Student: What is the target?

Tutor: It is a Cdc37 C-terminal domain-containing protein from Rhabditida, possibly just one domain of it. The site is a mostly helical surface with adjoining loops.

Student: Here is the target sequence: MLVYRFRAADPSYAKMFRQEVDAFCDRLRKRGKDKRDAAIAEYETEEKAKRIAASPGGMDPQEVYESLPEDMRAAFDSQEVARLQEVAEKMDREVFTYHLQRCIDSGLWIPDANAAKEETVNNN

The starting binder is this antibody Fv: VH: QVQLQQPGAELVKPGASVKLSCKASGYTGPAQTMNWVKQRPGQGLEWIGNIFVVLRLIHYNEKFKNKATLTVDTSSSTAYMQLSSLTSDDSAVYYCANRFLAIMYWGQGTLVTVSA VL: DIVMTQAAPSVPVTPGESVSISCRSSKSVLTDSGTNTLYWFLQRPGQSPQLLIYRASTRFSGVPDRFSGSGSGTAFTLRISRVEAEDVGVYYCLQGVEYPDTFGAGTKLELK

Co-folded model of the target and the binder:
Amino acid sequence: MLVYRFRAADPSYAKMFRQEVDAFCDRLRKRGKDKRDAAIAEYETEEKAKRIAASPGGMDPQEVYESLPEDMRAAFDSQEVARLQEVAEKMDREVFTYHLQRCIDSGLWIPDANAAKEETVNNN
Amino acid sequence: QVQLQQPGAELVKPGASVKLSCKASGYTGPAQTMNWVKQRPGQGLEWIGNIFVVLRLIHYNEKFKNKATLTVDTSSSTAYMQLSSLTSDDSAVYYCANRFLAIMYWGQGTLVTVSA
Amino acid sequence: DIVMTQAAPSVPVTPGESVSISCRSSKSVLTDSGTNTLYWFLQRPGQSPQLLIYRASTRFSGVPDRFSGSGSGTAFTLRISRVEAEDVGVYYCLQGVEYPDTFGAGTKLELK
């Protein structure tokens, strides 16, 4: 079976980050705008480090997702491997492979181990 | 650094099939393709096809679409090519070549001899 | 299919000389991202091919700097300066921009 998870289209990283930052900023509201901006930056740095530490290859999934070519990002948002295969057929092979490997290394895409057990996909 | 291990030789009879293996060791990223190439004695290189392992996407040269079948076993890091309905025209060295990004590494080749 | 043409089937050379090997494609191998997906391989007698140049002009790690690749689009050149005995073999170009991938017929470098 499936991998499956296309975590590329998982906006929960951005939502959770924003929610946590908003709560932190409410506690600092009385200190003024400059302290709020500093607190947000510190929080973002800590959360980036956590995402990198949790990734299988040491890459920030948020940065990887934001750097994807538009066609690849749309394919990940659809959560359909078939759309990702279509992009692979049309995109420069080196560019596609570069970004796909970063998706794997960041945990945005988890290849399905069971799919590798199927030995042929046609004419057998 | 990737190393690809292929058996040195296979002797087979006309009409039979053979399944050639290519075992990868060393590090390359999962977003790799395994390519297969034919070389008849004293002749040039012909690309047979490849498999993009994690997407299960296979491309064949039309000349080999009814001759070769490509598969992989990721648990053993081994790619396979099965050649069917063998004839003397299939006698050749068959290489596997791993491509990750722009870099390609080659196996040492398997000499397939089709002999009555 | 993209046809890759290496017009010279062999090139005789004296050690220490420089030589150029040509490869032409029937269609541009320049991708939309600005990369020429063109490879050069050397196959020494009795050995498997080995990568020399990728992206038309980038030397693979460990390849001596006397090997250089140039060209863009449809016309490419592999230059070998100060040829050594170990450079004897057949040189192939390969395009990887459109399926099926296609090789040139090879150019054999021979010592005089």
């Amino acid at each position: 079976m499936l991998v499956y998870r296309f975590r590329a289209a998982d906006p929960s990283y951005a939502k959770m980050f924003r929610q946590e930052v908003d709560a932190f900023c409410d506690r600092l509201r009385k200190r003024g705008k400059d302290k709020r901006d500093a607190a947000i930056a510190e929080y973002e740095t800590e959360e980036k480090a956590k995402r990198i530490a949790a990734s299988p290859g040491g890459m920030d999934p948020q940065e990887v997702y934001e750097s994807l070519p538009e066609d690849m990002r749309a394919a990940f948002d659809s959560q359909e491997v078939a759309r990702l295969q279509e992009v692979a057929e049309k995109m420069d092979r080196e560019v596609f492979t570069y970004h796909l490997q970063r998706c794997i290394d960041s945990g945005l895409w988890i290849p399905d181990a069971n799919a590798a057990k199927e030995e042929t996909v046609n004419n057998n | 650094q990737v190393q690809l291990q292929q058996p040195g030789a296979e002797l087979v009879k006309p009409g039979a099939s053979v399944k050639l293996s290519c075992k990868a060791s060393g590090y390359t990223g999962p977003a790799q393709t395994m390519n297969w190439v034919k070389q008849r004695p004293g002749q040039g290189l012909e690309w047979i096809g490849n498999i993009f392992v994690v997407l299960r996407l296979i491309h064949y040269n039309e000349k080999f679409k009814n001759k070769a079948t490509l598969t992989v076993d990721t648990s053993s890091s081994t790619a396979y090519m099965q050649l069917s309905s063998l004839t003397s025209d299939d006698s050749a060295v068959y290489y596997c070549a791993n491509r990750f990004l722009a870099i390609m590494y080659w196996g040492q080749g398997t000499l397939v001899t089709v002999s009555a | 299919d993209i046809v890759m043409t290496q017009a010279a089937p062999s090139v005789p050379v004296t050690p220490g000389e420089s030589v150029s090997i040509s490869c032409r494609s029937s269609k541009s191998v320049l991708t939309d991202s600005g990369t020429n997906t063109l490879y050069w391989f050397l196959q020494r007698p009795g050995q498997s091919p080995q990568l020399l140049i990728y992206r038309a002009s980038t030397r693979f790690s460990g390849v001596p700097d006397r090997f250089s690749g140039s060209g863009s689009g449809t016309a490419f050149t592999l230059r070998i300066s100060r040829v050594e005995a170990e450079d004897v073999g057949v040189y192939y170009c390969l395009q990887g921009v459109e399926y099926p991938d296609t090789f040139g017929a090879g150019t054999k470098l021979e010592l005089k």

How should I read the results?

Tutor: Every structure and outcome is a computed prediction about the interface, with nothing measured. Numbering is sequential along each chain. Binder residues are marked heavy-chain or light-chain, and the rest are the target's. Each variant is compared with the running best, initially the starting design.

Student: Would light-chain T37S/D101S make predicted binding worse or better?

Tutor: Much worse, with no reliable pose. Light-chain T37 has no steady contact, but light-chain D101 in CDR-L3 forms a salt bridge with R93. Serine is uncharged, so losing that pairing is a plausible cause.

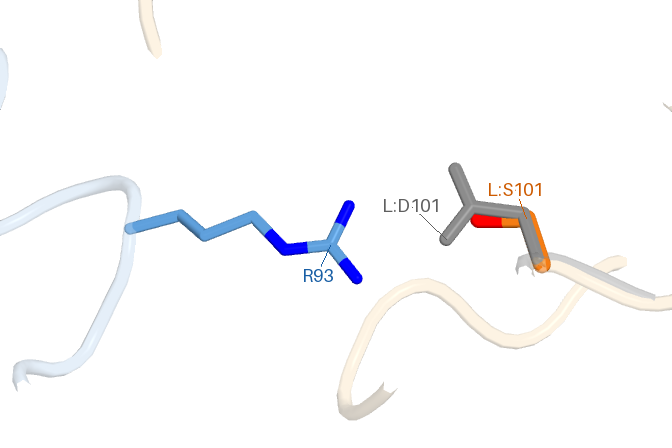
Light-chain D101S near R93, with the variant laid onto the earlier pose; old side chains are gray, new ones orange and target residues blue. Here and below, any dashes link polar atoms that lie close in one sampled model; the discussion ignores those that don't recur across predictions.

Student: Does heavy-chain P30K/I58V with light-chain T37S make the modelled binder stickier?

Tutor: Yes, it is predicted to be stickier and becomes the running best. In CDR-H1, heavy-chain P30 packs against I104, whereas the lysine only grazes Q101 and I104. The other positions make no steady contact before or after, so contacts don't explain the gain. Since light-chain T37S is tolerated here, light-chain D101S looks more responsible for the previous loss.

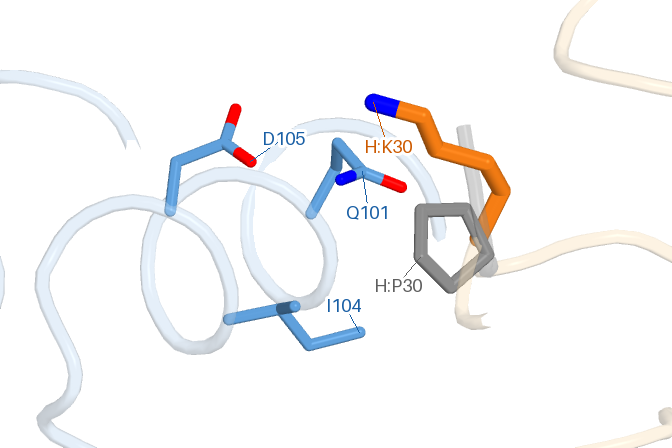
Heavy-chain P30K with target Q101, I104 and D105.

Student: Is heavy-chain L101I with light-chain G96L/D101E expected to keep, gain or lose binding?

Tutor: It is likely to lose a great deal, and the pose shifts. Heavy-chain residue 101 in CDR-H3 leaves T97 and Y98 for Y43, and heavy-chain F100 loses T97. Light-chain residues 96 and 101 move their backbone hydrogen bond and salt bridge from R93 to K50. The original fit may depend on shape as well as charge.

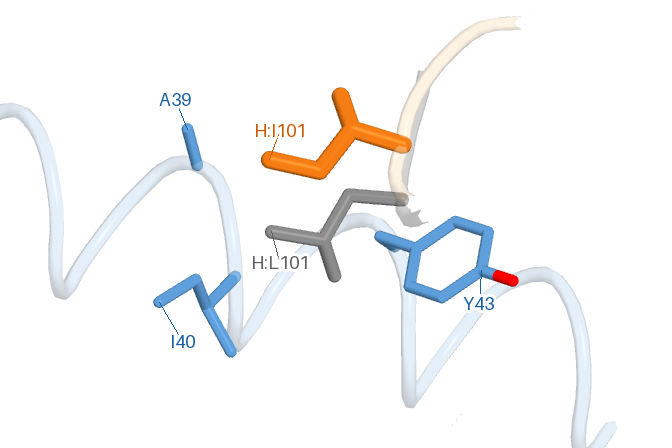
Heavy-chain L101I with target A39, I40 and Y43, the old binder laid onto the new pose.

Student: What's the likely effect of heavy-chain T28V/I103L?

Tutor: Likely a loss in binding. Neither position has a steady contact, yet the pose shifts and CDR-H2 rearranges its contacts. Heavy-chain F52 trades L100 for A88, heavy-chain L57 trades E89 for L84, and heavy-chain V54 gains I104, while heavy-chain L55 loses its backbone hydrogen bond to Q85. The swaps presumably act indirectly.

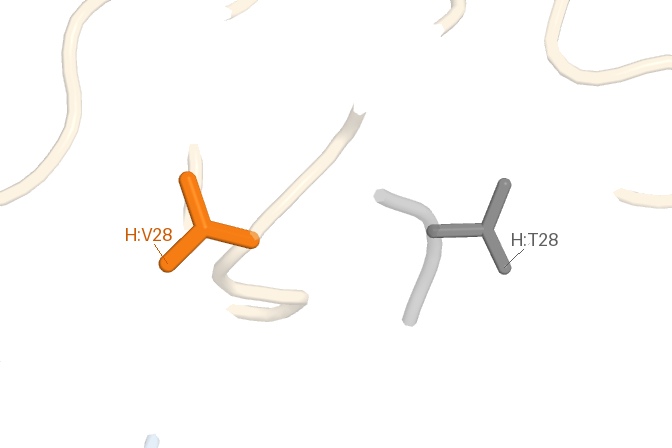
Heavy-chain T28V, the old binder laid onto the new pose, with no target residue close enough to draw.

Student: Does heavy-chain F52T with light-chain Y99H reduce predicted binding?

Tutor: Yes, sharply, and the model finds no dependable pose. In the running best, heavy-chain F52 rests on F96 and L100, and light-chain Y99 lies against R93. Smaller, more polar side chains probably cover these surfaces poorly, though either swap could be responsible.

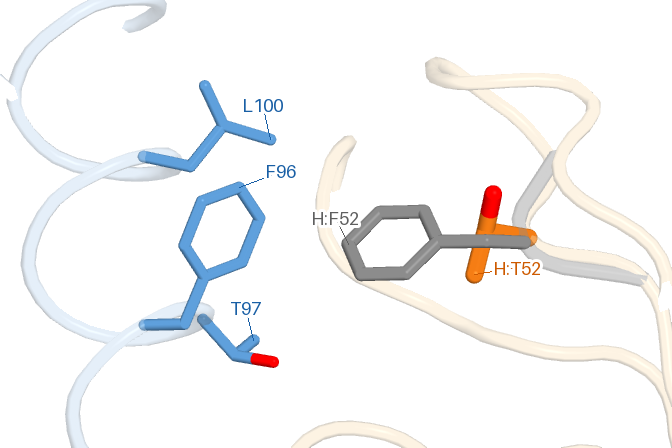
Heavy-chain F52T with target F96, T97 and L100, the variant laid onto the earlier pose.

Student: Tell me plainly whether heavy-chain G29L/H59N helps or harms in the model.

Tutor: It harms predicted binding. Heavy-chain G29 only brushes I104, and the leucine reaches P111. But heavy-chain H59 packs against E89 and hydrogen-bonds to it, while asparagine makes no steady contact. The new hydrophobic contact may not repay that loss, or the loop may need glycine's flexibility.

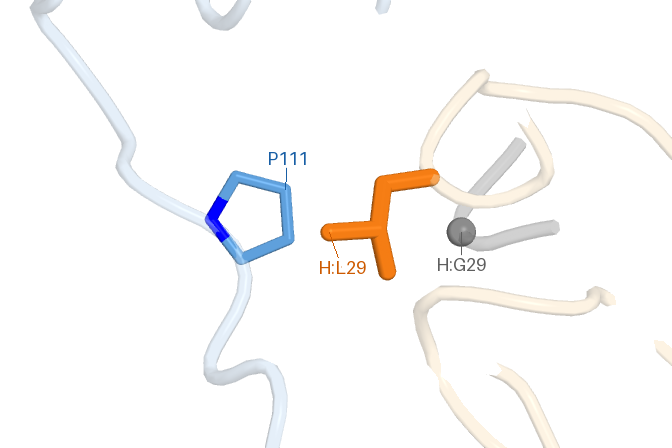
Heavy-chain G29L with target P111.

Student: Would heavy-chain T28V/Q32N make predicted binding worse or better?

Tutor: Better, so it becomes the running best. Neither CDR-H1 position touches the target steadily before or after, so the gain is unexplained, though loop shape could be involved. Heavy-chain T28V also appears in a losing variant, so its companion swap or the combination seems to matter.

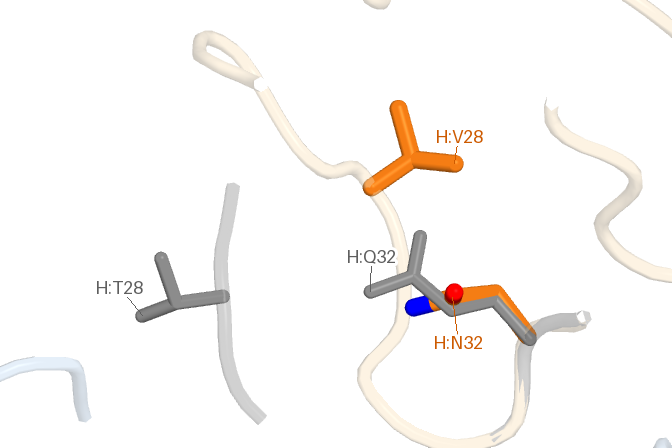
Heavy-chain T28V/Q32N, the old binder laid onto the new pose, with no target residue close enough to draw.

Student: Does heavy-chain K30P with light-chain D32S make the modelled binder stickier?

Tutor: No, it is predicted to be less sticky. In the current running best, heavy-chain K30 packs against I104 and makes a backbone hydrogen bond to Q101. Proline touches both but lacks that bond, perhaps because its ring constrains the backbone. Light-chain residue 32 goes from no steady contact to grazing D92. This fits a preference for the lysine without isolating it.

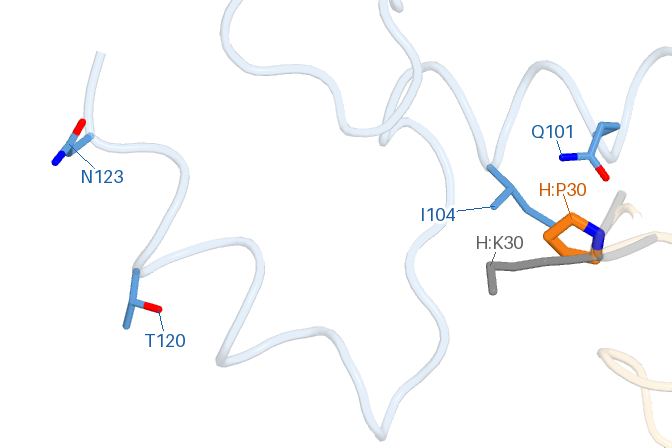
Heavy-chain K30P with target Q101, I104, T120 and N123.

Student: Is heavy-chain V54I/L101H expected to keep, gain or lose binding?

Tutor: It is likely to lose heavily. Heavy-chain residue 54 still meets W109 and P111, and heavy-chain residue 101 still meets T97 and Y98, so the contacts alone don't say why. Isoleucine's added bulk or histidine's polarity may suit those surfaces less well.

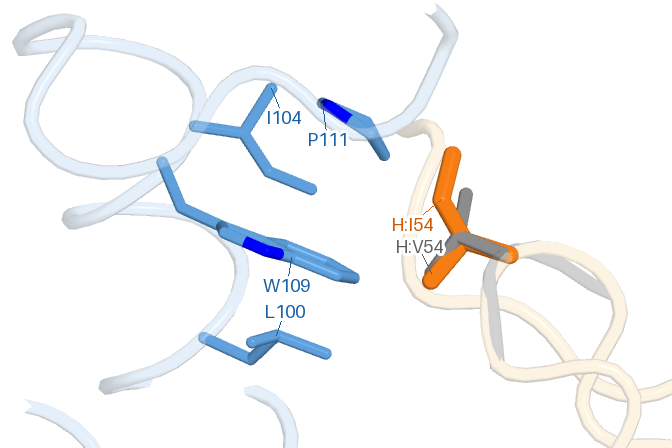
Heavy-chain V54I with target L100, I104, W109 and P111.

Student: What's the likely effect of heavy-chain F52L/V54L?

Tutor: Likely a loss in binding. Heavy-chain L54 adds L100 and I104 to W109 and P111, but heavy-chain L52 keeps only F96. Heavy-chain L55 also loses L100, and heavy-chain R99 loses the salt bridge to E94 that it has in the running best. Despite some new packing elsewhere, redistributing hydrophobic bulk seems to disturb the fit.

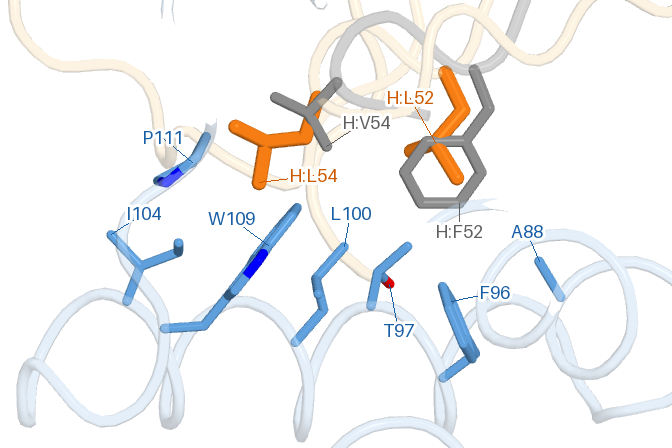
Heavy-chain F52L/V54L with target A88, F96, T97, L100, I104, W109 and P111.

Student: Does heavy-chain R99K/F100G reduce predicted binding?

Tutor: Yes, severely, leaving no trustworthy pose. Heavy-chain R99 pairs with E94, although it sits near the like-charged R93, and heavy-chain F100 covers T97 and Q101. Lysine keeps the charge with different geometry, while glycine removes the ring and may loosen CDR-H3.

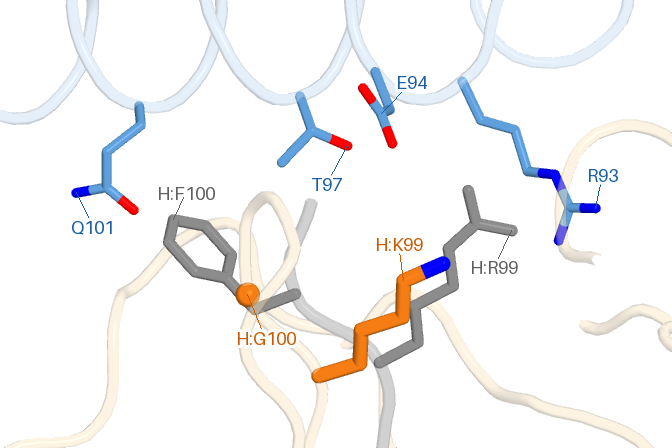
Heavy-chain R99K/F100G with target R93, E94, T97 and Q101.

Student: Does heavy-chain L57T with light-chain T31H/D101T help or harm in the model?

Tutor: It greatly harms predicted binding, and no convincing pose emerges. In the running best, heavy-chain L57 lies against Q85 and E89, light-chain T31 hydrogen-bonds to D92, and light-chain D101 pairs with R93. The swaps shorten the first, enlarge the second and neutralize the third, so any could contribute.

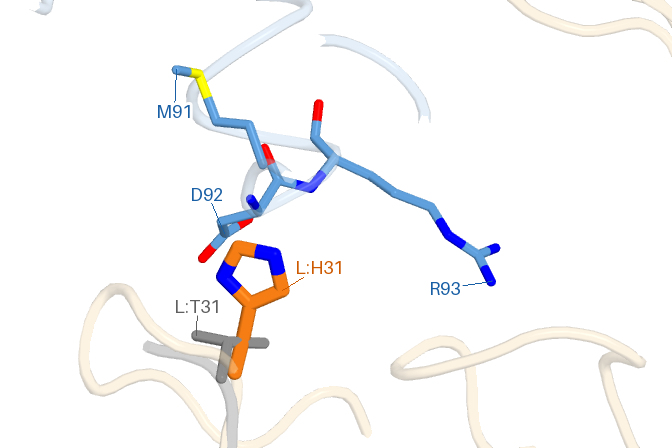
Light-chain T31H with target M91, D92 and R93, the variant laid onto the earlier pose.

Student: Would heavy-chain F52Y with light-chain Y99D/D101V make predicted binding worse or better?

Tutor: Much worse, again without a reliable pose. Tyrosine adds a hydroxyl to the ring that meets hydrophobic F96 and L100. The light-chain swaps remove both the ring and the acid that engage R93, and an aspartate at the ring's position apparently cannot rescue the combination.

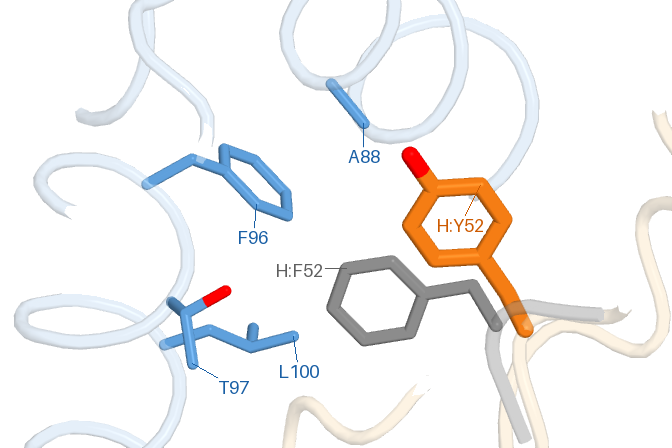
Heavy-chain F52Y with target A88, F96, T97 and L100, the variant laid onto the earlier pose.

Student: Does heavy-chain L55F/R99E/L101G make the modelled binder stickier?

Tutor: No, it is predicted to be far less sticky, and the pose shifts. Heavy-chain F55 keeps leucine's packing against L84, F96, L100 and W109 and reaches A88, but touches Q85 without the backbone hydrogen bond. Heavy-chain E99 has no steady contact, possibly because E94 repels it. Heavy-chain G101 only skims E94 and T97, losing Y98, and heavy-chain V54 loses P111.

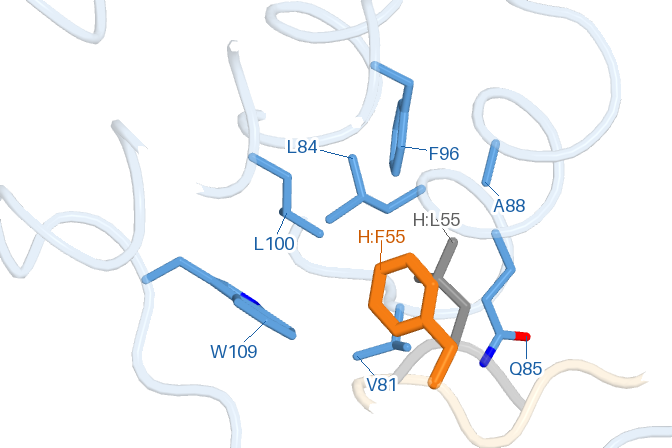
Heavy-chain L55F with target V81, L84, Q85, A88, F96, L100 and W109.

Student: Which design comes out best overall?

Tutor: The one carrying heavy-chain T28V/P30K/Q32N/I58V and light-chain T37S. It is predicted to bind far better than the start, with a confidently modelled interface. Its sequence is: VH: QVQLQQPGAELVKPGASVKLSCKASGYVGKANTMNWVKQRPGQGLEWIGNIFVVLRLVHYNEKFKNKATLTVDTSSSTAYMQLSSLTSDDSAVYYCANRFLAIMYWGQGTLVTVSA VL: DIVMTQAAPSVPVTPGESVSISCRSSKSVLTDSGTNSLYWFLQRPGQSPQLLIYRASTRFSGVPDRFSGSGSGTAFTLRISRVEAEDVGVYYCLQGVEYPDTFGAGTKLELK

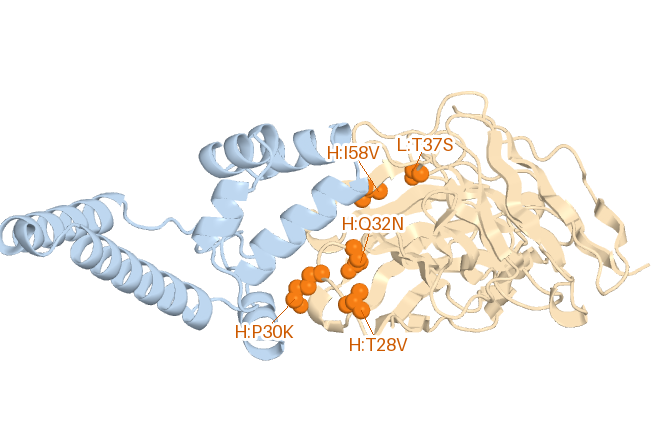
The whole final complex, with the target pale blue, the binder pale orange and side chains that differ from the start as orange spheres.

Student: So what does this target want from a binder?

Tutor: The predictions favor well-fitted hydrophobic side chains against L84, F96, L100, W109 and P111, supplied by heavy-chain F52, V54 and L55. They also favor heavy-chain F100 and L101 over T97, Y98 and Q101, with heavy-chain K30 and A31 making backbone hydrogen bonds to Q101.

The charged surface appears to want matched partners. R93 takes an acid, a ring and a backbone hydrogen bond from light-chain D101, Y99 and G96. E94 pairs with heavy-chain R99 and light-chain R55. Heavy-chain H59 hydrogen-bonds to E89, and the small hydroxyl side chains of light-chain T31 and S33 do the same for D92.

The predictions argue against removing those charges, shrinking the rings or enlarging the CDR-H2 hydrophobic residues, as even conservative swaps in that core appear in losing variants. The gains come with changes at the edge of the interface or outside it. Because the swaps come in groups, each single-position preference remains an inference.